# A nanobody against a DUF1934 protein from Ruoffia

The surface this nanobody covers is built mostly from strands and the loops between them. One side presents charged and polar groups among a few aromatic rings, and the other a hydrophobic patch around a tryptophan. It belongs to a DUF1934 domain-containing protein from Ruoffia, and the sequence may be just one domain of that protein. All structures and binding outcomes here come from computation, not measurement.

Target: MQRKNIYLEVDQKIRYHKQAHKDEWLLETKGELVDLKTFSKISYVDREDIPIEVKWYTQRDAGHLIAEIKQPQYTLTFNPSKQTYTFYMTPQGLWELAVETEKVQFSETETGVKLMIQYQVLINEEPLGDYEFQLHYRN

Starting nanobody: DVQLQESGGGLVQAGGSLRLSCAASGSILSFYIVGWWRQAPGKEREFVARIILLNDKSLADSVKGRFTISIDSAENTLALQMNRLKPEDTAVYYCFAQSPDAYWGQGTQVTVSS

In silico complex, binder last:
């Protein structure tokens, strides 16, 4: 197991379907990379002090990347080959969130490594918007 | 049919605070996006703050650190706490809610004097 302190640049974008507006959050922070033969995982704290874990790995039979973003309240799983689901606890009960993943892409850059995830989050079969998560890290 | 009604606007001196509230005709907790937008005279309506899926909060850069968005489940309202107000915050503030259709309130005027 190799654990490394890393510098992170996180860019989360949302383009909403019901509003002519785009959200973008940029975060520069430090985190920890765990790099194993079976997966890689980055841990950091976002700008609201929420602990975030980002994990990715190659799905054995399909040859494409699967990613997960874990927060205390829920986990989103990103699989380009099928819609995934998570439960989201609310005071009115559980909501089932669906995730439709367009792309999970890992690449090397001149300054480090980039993970990019393009997806939608759906509730009641209605997409909230088009999401793009980018994580650049370097040692 | 969803109705949204804002309250709490008014005139305040720069550096002061205001708290806006938005009441919904149904449960505020039934919407998967709620938020606040504003429109100054002669400008396009602009994003201020939103709560996504009752938890994830987003604020415009111009208001980060000064404004706080929250849901008051006991009062069934969406709130916007606005601190350290500036003349540039002068606008009509609109409540927004979505599930799955989008709804807007009528707006409440906030005027910040120098």
């Amino acid at each position: 197991m190799q654990r490394k302190n890393i510098y992170l640049e996180v860019d989360q974008k949302i383009r909403y379907h019901k509003q002519a507006h785009k959200d973008e959050w940029l975060l520069e922070t430090k985190g920890e990379l765990v790099d194993l033969k079976t997966f890689s995982k980055i841990s950091y704290v976002d700008r609201e002090d929420i602990p975030i874990e980002v994990k990715w790995y190659t799905q054995r039979d399909a040859g494409h990347l699967i990613a997960e973003i874990k927060q205390p309240q829920y986990t989103l799983t990103f699989n380009p080959s099928k819609q995934t689901y998570t439960f989201y606890m609310t005071p009115q009960g559980l909501w089932e969130l669906a995730v439709e993943t367009e792309k999970v892409q890992f690449s090397e850059t001149e300054t480090g490594v980039k993970l990019m995830i393009q997806y939608q989050v759906l509730i009641n079969e209605e997409p909230l918007g088009d999401y793009e998560f980018q994580l650049h890290y370097r040692n | 049919d969803v109705q949204l009604q804002e309250s709490g606007g008014g005139l305040v001196q720069a550096g002061g605070s205001l708290r806006l509230s938005c009441a919904a005709s149904g449960s505020i907790l039934s919407f998967y996006i709620v938020g606040w937008w504003r429109q100054a005279p002669g400008k396009e309506r602009e994003f201020v703050a939103r709560i996504i899926l009752l938890n994830d909060k987003s604020l415009a850069d111009s208001v980060k650190g000064r404004f706080t968005i929250s849901i008051d489940s006991a009062e069934n309202t969406l709130a916007l706490q606005m601190n350290r107000l500036k003349p540039e915050d002068t606008a009509v503030y609109y409540c927004f809610a979505q599930s799955p259709d989008a709804y807007w309130g009528q707006g409440t005027q906030v005027t910040v004097s120098s």

Residues are numbered sequentially along each chain, not by an antibody scheme. Each round makes one or two swaps in the binder and is compared with the reference, the best design so far.

## CDR3 and a neighbour in CDR1

Round 1. The binder's Q98, in CDR3, rests against the target's K18. What happens when Q98E turns its amide into an acid?

Result: Predicted binding is greatly improved, and this design becomes the reference. E98 keeps the K18 contact and adds a hydrogen bond to the target's Q19. A negative charge plausibly suits the nearby lysine, although no salt bridge appears. In CDR2, the binder's I52 and the backbone of its K57 now engage the target's W25, while its L53 leaves the target's L97.

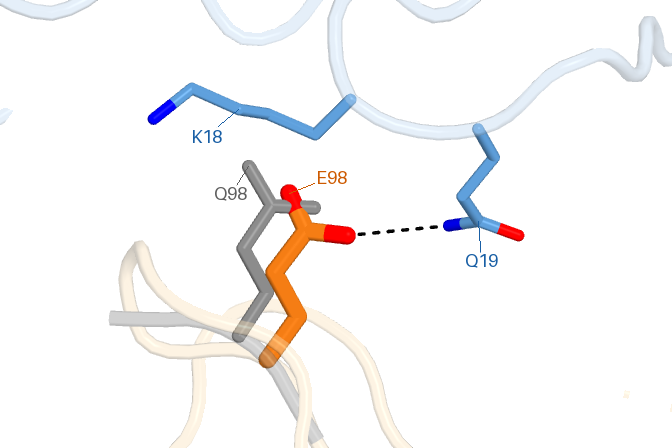
Q98E beside the target's K18 and Q19, with the old side chain gray, the new one orange and target residues blue. Dashes in these pictures mark polar contacts in a single prediction; the text follows the consensus of the predictions, so the two can differ.

Round 2. The binder's I33, in CDR1, lies on the target's Y16, and its F96, in CDR3, on the target's Q19. How does I33R/F96I fare?

Result: It ranks far worse, with no reliable binding pose. A long, charged arginine may fit poorly where a compact hydrophobe meets a ring, but the two swaps cannot be separated here.

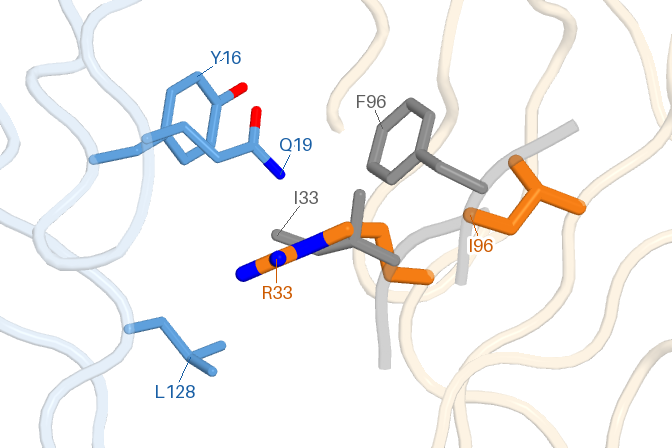
I33R/F96I with the target's Y16, Q19 and L128.

Round 3. What if F96Q alone replaces the ring that touches the target's Q19 with a polar amide?

Result: Predicted binding is essentially unchanged, so the reference keeps F96. The new glutamine only grazes Q19, suggesting that the ring contributes little. That casts suspicion on I33R in round 2, without clearing F96I.

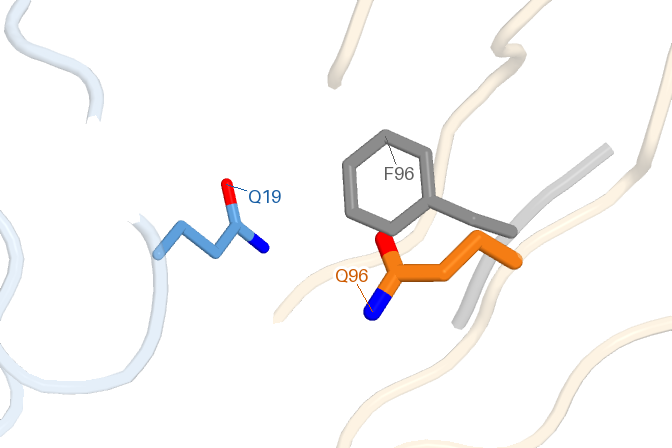
F96Q next to the target's Q19.

## CDR1 and CDR2 across the strands

Round 4. The binder's Y32, in CDR1, covers the target's W95, I123 and L128 and hydrogen-bonds to N124. Its S58, in CDR2, bonds to the target's D23 and touches W25. What does Y32L/S58H do?

Result: The pair is predicted to impair binding severely, and no convincing pose emerges. Leucine lacks tyrosine's broad ring and hydroxyl, while histidine may crowd the serine's space. Either could be responsible.

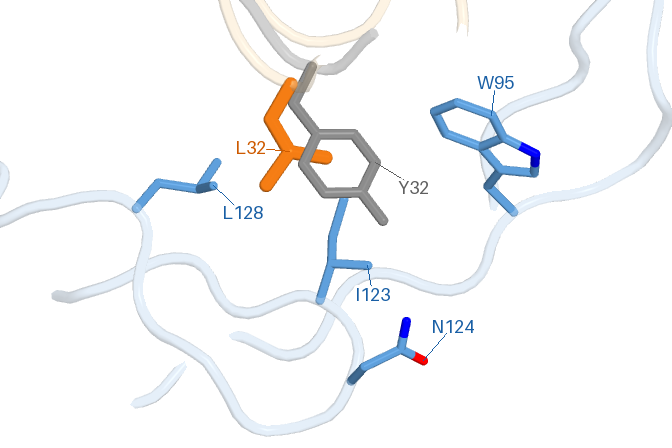
Y32L with the target's W95, I123, N124 and L128.

Round 5. The binder's L54, in CDR2, sits against the target's T90 and W95. How does the smaller, more polar threonine of L54T compare?

Result: Predicted affinity decreases. T54 trades that packing for a hydrogen bond to the target's Y88, and the binder's R50 and P100 gain bonds to the target's Q19 and K18, respectively. These apparently do not repay the lost nonpolar contact.

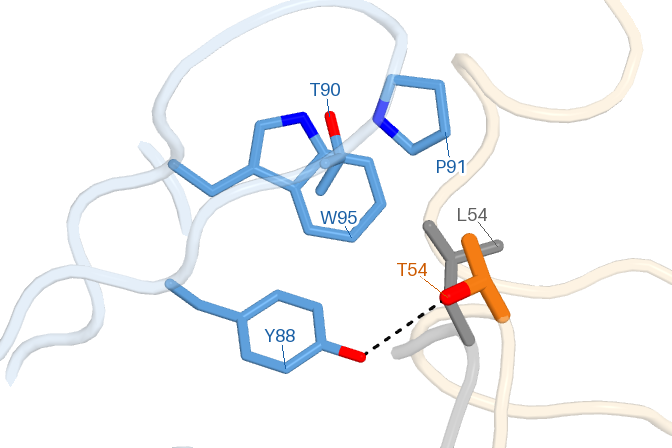
L54T among the target's Y88, T90, P91 and W95.

Round 6. Next door, the binder's N55 hydrogen-bonds to the target's Q71. What follows when N55I makes this position hydrophobic?

Result: The design ranks worse. I55 leans on the target's Q73 and Y88, and the binder's D101 forms a salt bridge with the target's K18, but the bond to Q71 is gone. Position 55 seems to benefit from a side chain that can make that bond.

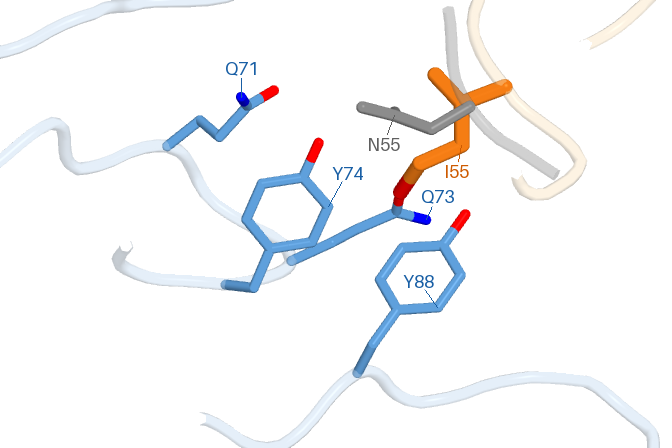
N55I with the target's Q71, Q73, Y74 and Y88.

Round 7. The binder's L53, also in CDR2, contacts the target's W95, I123 and L128, while its backbone bonds to Y88. What is the effect of removing the side chain with L53G?

Result: Predicted binding is sharply reduced, and the model finds no trustworthy pose. This single swap marks L53 as a likely anchor: glycine would leave the hydrophobic patch unfilled and may also loosen the loop.

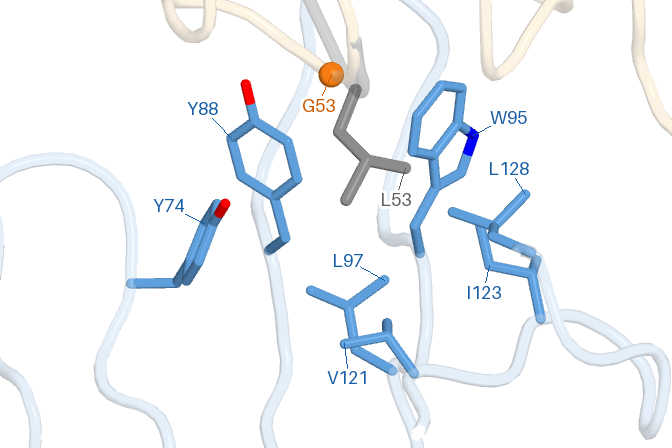
L53G laid onto the reference pose, with the target's Y88, W95, I123, L128 and neighbours.

Round 8. The binder's I33 touches the target's Y16, and its L54 the target's T90 and W95. How does I33L/L54W, an isomer paired with a much larger ring, perform?

Result: It is predicted to bind far more weakly. L33 retains Y16, and W54 adds the target's Y88 to the old contacts. However, the binder's Y32, I52 and L53 lose their links to the target's N124, W25 and W95, respectively. The bulky ring may displace its neighbours, though I33L could share the blame.

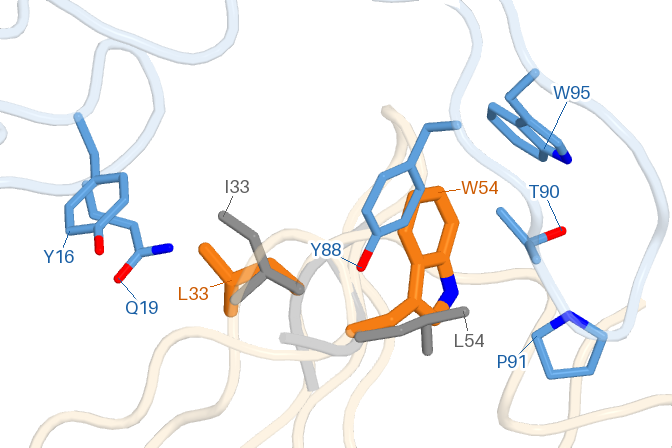
I33L/L54W with the target's Y16, Y88, T90, W95 and neighbours.

Round 9. Y32G/S58A trims two binder residues, the tyrosine on the target's hydrophobic patch and the serine bonded to the target's D23. What is the outcome?

Result: The design ranks far worse and has no dependable pose. A large packing surface and two hydroxyls disappear together, so the cost cannot be assigned to one position.

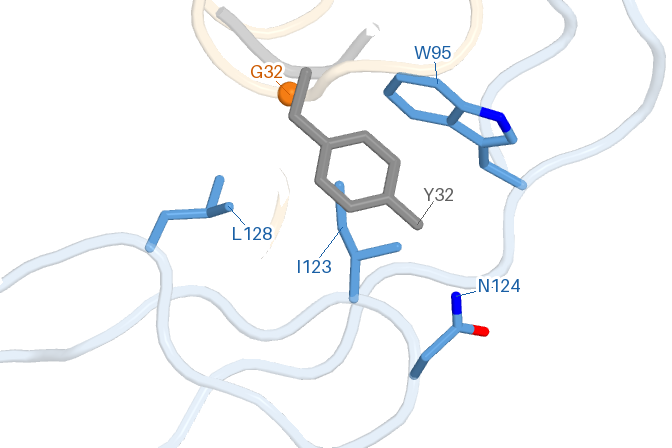
Y32G with the target's W95, I123, N124 and L128.

Round 10. The binder's Y32 and L53 both meet the target's W95, I123 and L128. How does this patch receive the polar pair Y32N/L53R?

Result: Predicted affinity decreases steeply, again without a credible pose. Burying an amide and a charge against nonpolar groups is probably costly, although neither swap is tested alone.

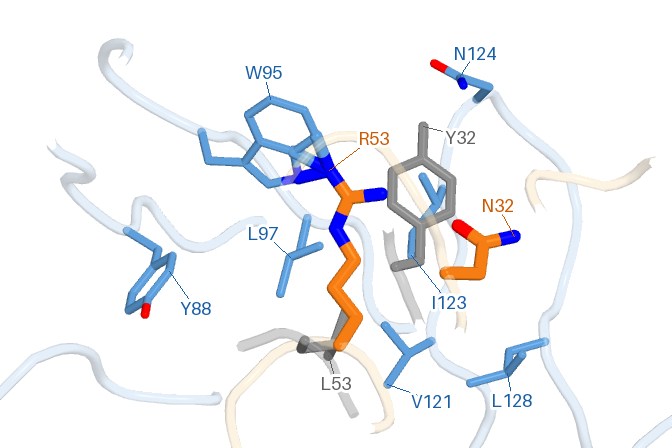
Y32N/L53R with the target's W95, I123, N124, L128 and neighbours.

## The tip of CDR2

Round 11. L53I keeps the size and hydrophobicity of the binder residue facing the target's W95, I123 and L128, but moves its branch point. Does that matter?

Result: Predicted binding is reduced. I53 touches the target's Y88, W95 and I123, but loses L128 and the backbone bond to Y88. The binder's L54 also shifts from the target's T90 and W95 to Y74, Y88 and L97. Branching close to the backbone seems to reseat the loop, so shape counts as well as hydrophobicity.

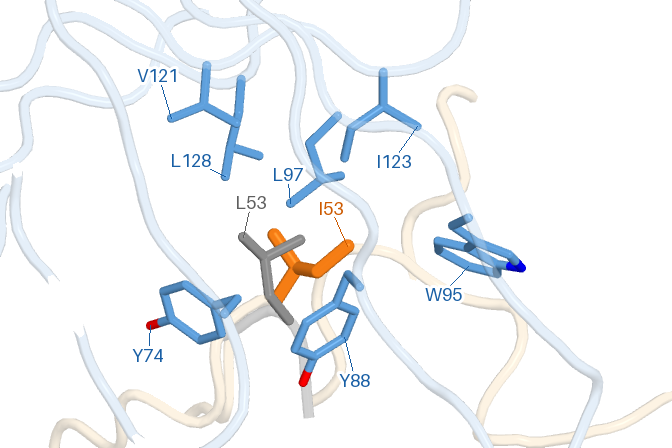
L53I among the target's Y88, W95, I123, L128 and neighbours.

Round 12. L54N places an amide of roughly leucine's size against the target's T90 and W95. How does it rank?

Result: It ranks worse. N54 hardly reaches either residue, and the binder's L29 loses the target's Q92. As with threonine, a polar group appears to be a poor substitute for leucine's packing.

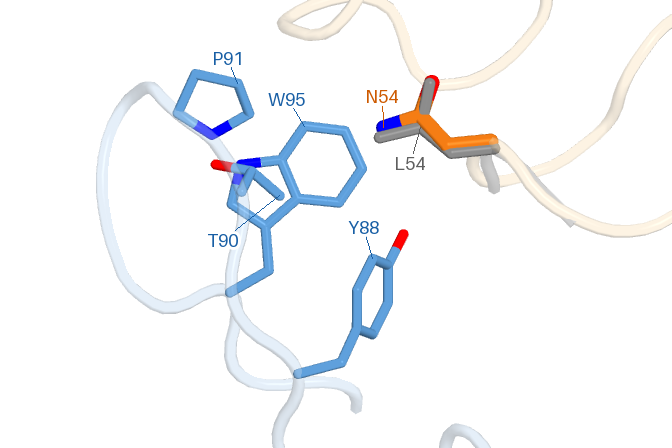
L54N with the target's Y88, T90, P91 and W95.

Round 13. L53V/L54N changes both binder leucines, which together span the target's T90, W95, I123 and L128. What does the combination do?

Result: This variant is predicted to bind much more weakly. V53 holds W95 and I123 but loses L128 and its backbone bond to the target's Y88. N54 now bonds to the target's Y74 and, through its backbone, to Y88. The drop exceeds that of L54N alone, suggesting that valine adds its own cost.

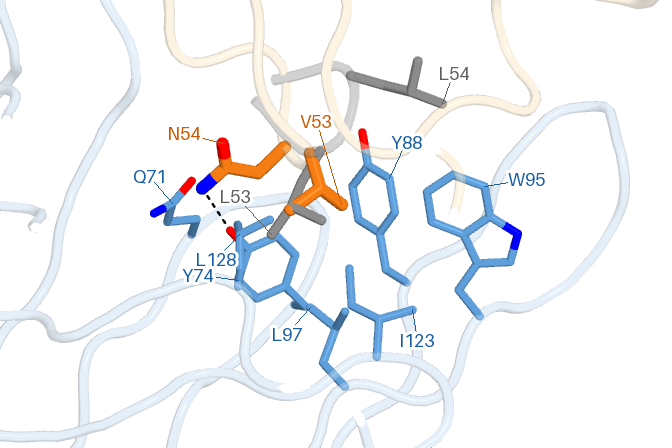
L53V/L54N with the target's Y74, Y88, W95, I123, L128 and neighbours.

Round 14. L54A leaves a nonpolar methyl group where the binder's leucine meets the target's T90 and W95. Is that enough?

Result: Predicted affinity decreases greatly. A54 loses both contacts and merely brushes the target's Y88. Nonpolar character seems to help only when the side chain is long enough to reach its partners.

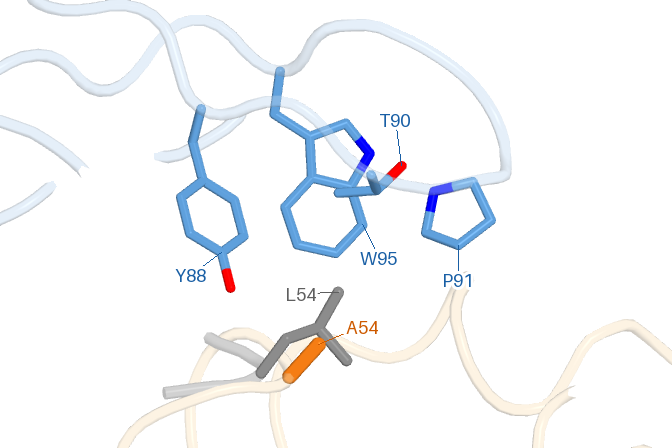
L54A with the target's Y88, T90, P91 and W95.

Round 15. What if L54P replaces the same leucine, on the target's T90 and W95, with proline's rigid ring?

Result: The swap is predicted to impair binding badly, and no pose can be trusted. Proline has little reach and constrains the backbone, which may disturb the binder's adjacent L53 too.

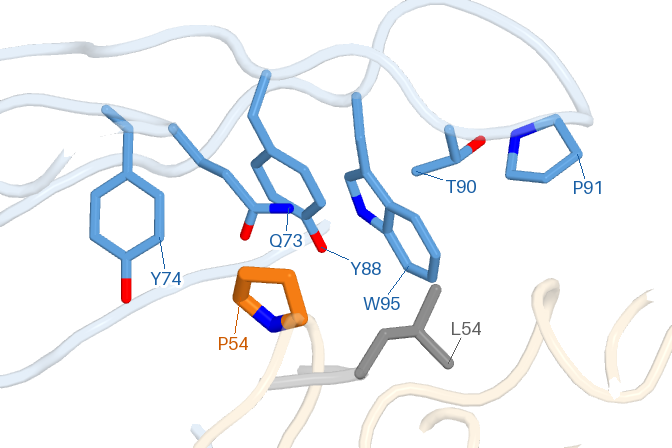
L54P with the target's Y88, T90, W95 and neighbours.

Round 16. The binder's L53 sits in the hydrophobic patch, and its N55 bonds to the target's Q71. How does L53I/N55D compare with the reference?

Result: It ranks far worse. The loop shifts much as in round 11, and D55 bonds to the target's Y88 instead of Q71. Since L53I alone costs less, the aspartate probably adds a penalty, perhaps through the lost bond or the target's acidic D46 in this region.

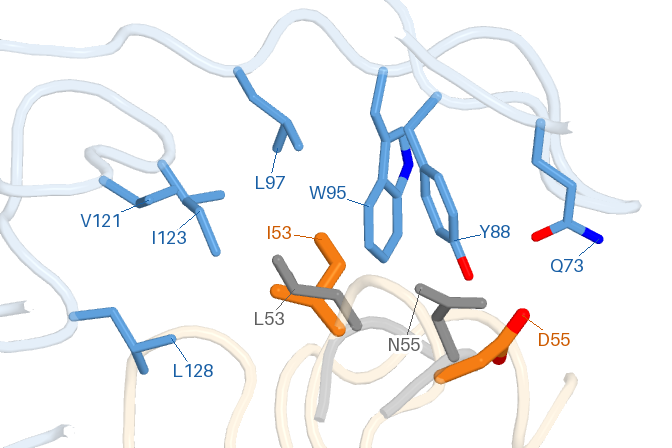
L53I/N55D with the target's Q73, Y88, W95, I123 and neighbours.

## CDR1 and the flank of CDR2

Round 17. In CDR1, the binder's F31 only skims the target's W95, while its Y32 covers W95, I123 and L128 and bonds to N124. What does F31T/Y32L bring?

Result: Predicted binding is strongly reduced. T31 makes no lasting contact, and L32 keeps only I123 and L128. The binder's L53 also loses the target's W95 and Y88, and new CDR3 links to the target's K18 do not compensate. Tyrosine may help seat both loops, though F31T could contribute to the loss.

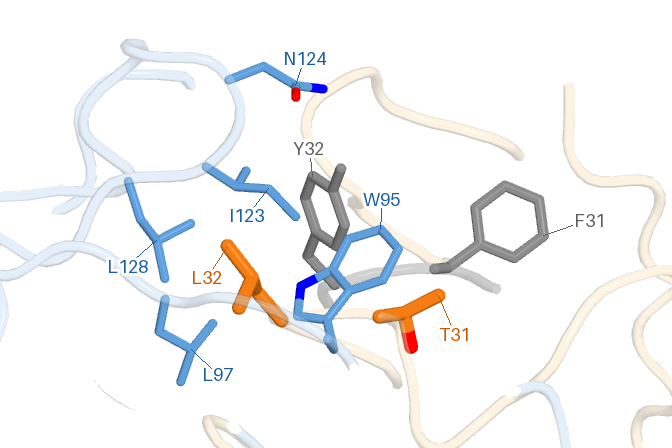
F31T/Y32L with the target's W95, L97, I123, N124 and L128.

Round 18. The binder's S30, in CDR1, lightly touches the target's Q92 and W95, and its N55 bonds to the target's Q71. What happens with S30G/N55R?

Result: Predicted binding is improved, and this becomes the reference. G30 stays peripheral. R55 keeps the Q71 bond, lies along the target's I50 and Q71, and forms a salt bridge with D46. The binder's D56 gains contact with the target's W25, though it also nears the like-charged D46. Arginine's reach and charge are the likelier explanation, but neither swap is tested separately.

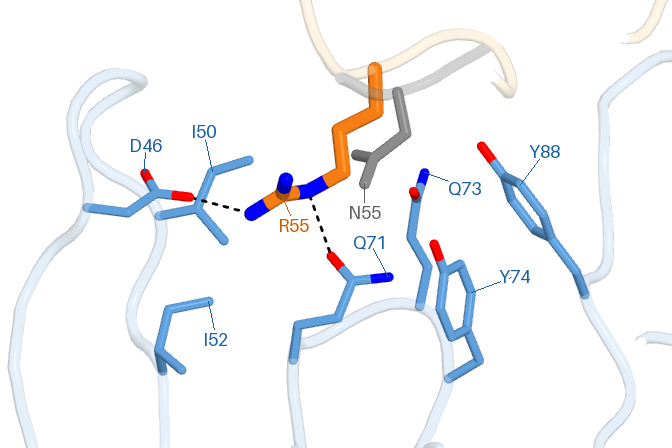
N55R with the target's D46, I50, Q71 and neighbours.

## The whole interface

The best design overall carries S30G/N55R/Q98E. It ranks far better than the start, and its interface is modelled with confidence.

Final nanobody: DVQLQESGGGLVQAGGSLRLSCAASGSILGFYIVGWWRQAPGKEREFVARIILLRDKSLADSVKGRFTISIDSAENTLALQMNRLKPEDTAVYYCFAESPDAYWGQGTQVTVSS

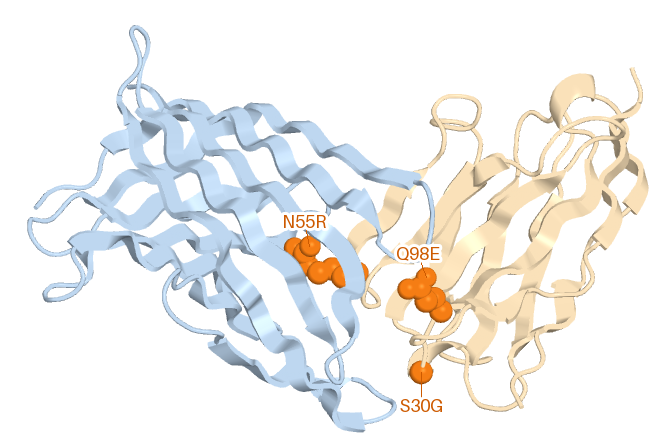
The final complex, with the target pale blue, the binder pale orange and the changed side chains as orange spheres.

The predictions favor close-fitting hydrophobes on the target's W95, I123, L128 and T90. Leucine is preferred at binder positions 53 and 54, with the backbone of 53 bonded to the target's Y88. Tyrosine at 32 also appears important, offering a ring for the patch and a hydrogen bond to the target's N124, although it is only ever changed alongside another residue.

Around this core, the predictions favor complementary charges: glutamate at binder position 98 near the target's K18 and, on evidence from a paired swap, arginine at 55 reaching the target's D46 and Q71. The best design also retains I33 on the target's Y16, and R50 and S58 on the target's D23. Binder position 96 tolerates glutamine.

The changes to avoid are shortening or rebranching the two leucines, putting proline at 54, making the core polar, and giving up the bond from 55 to the target's Q71. In these models, extra contacts at the edge do not make up for a poorly seated hydrophobic core.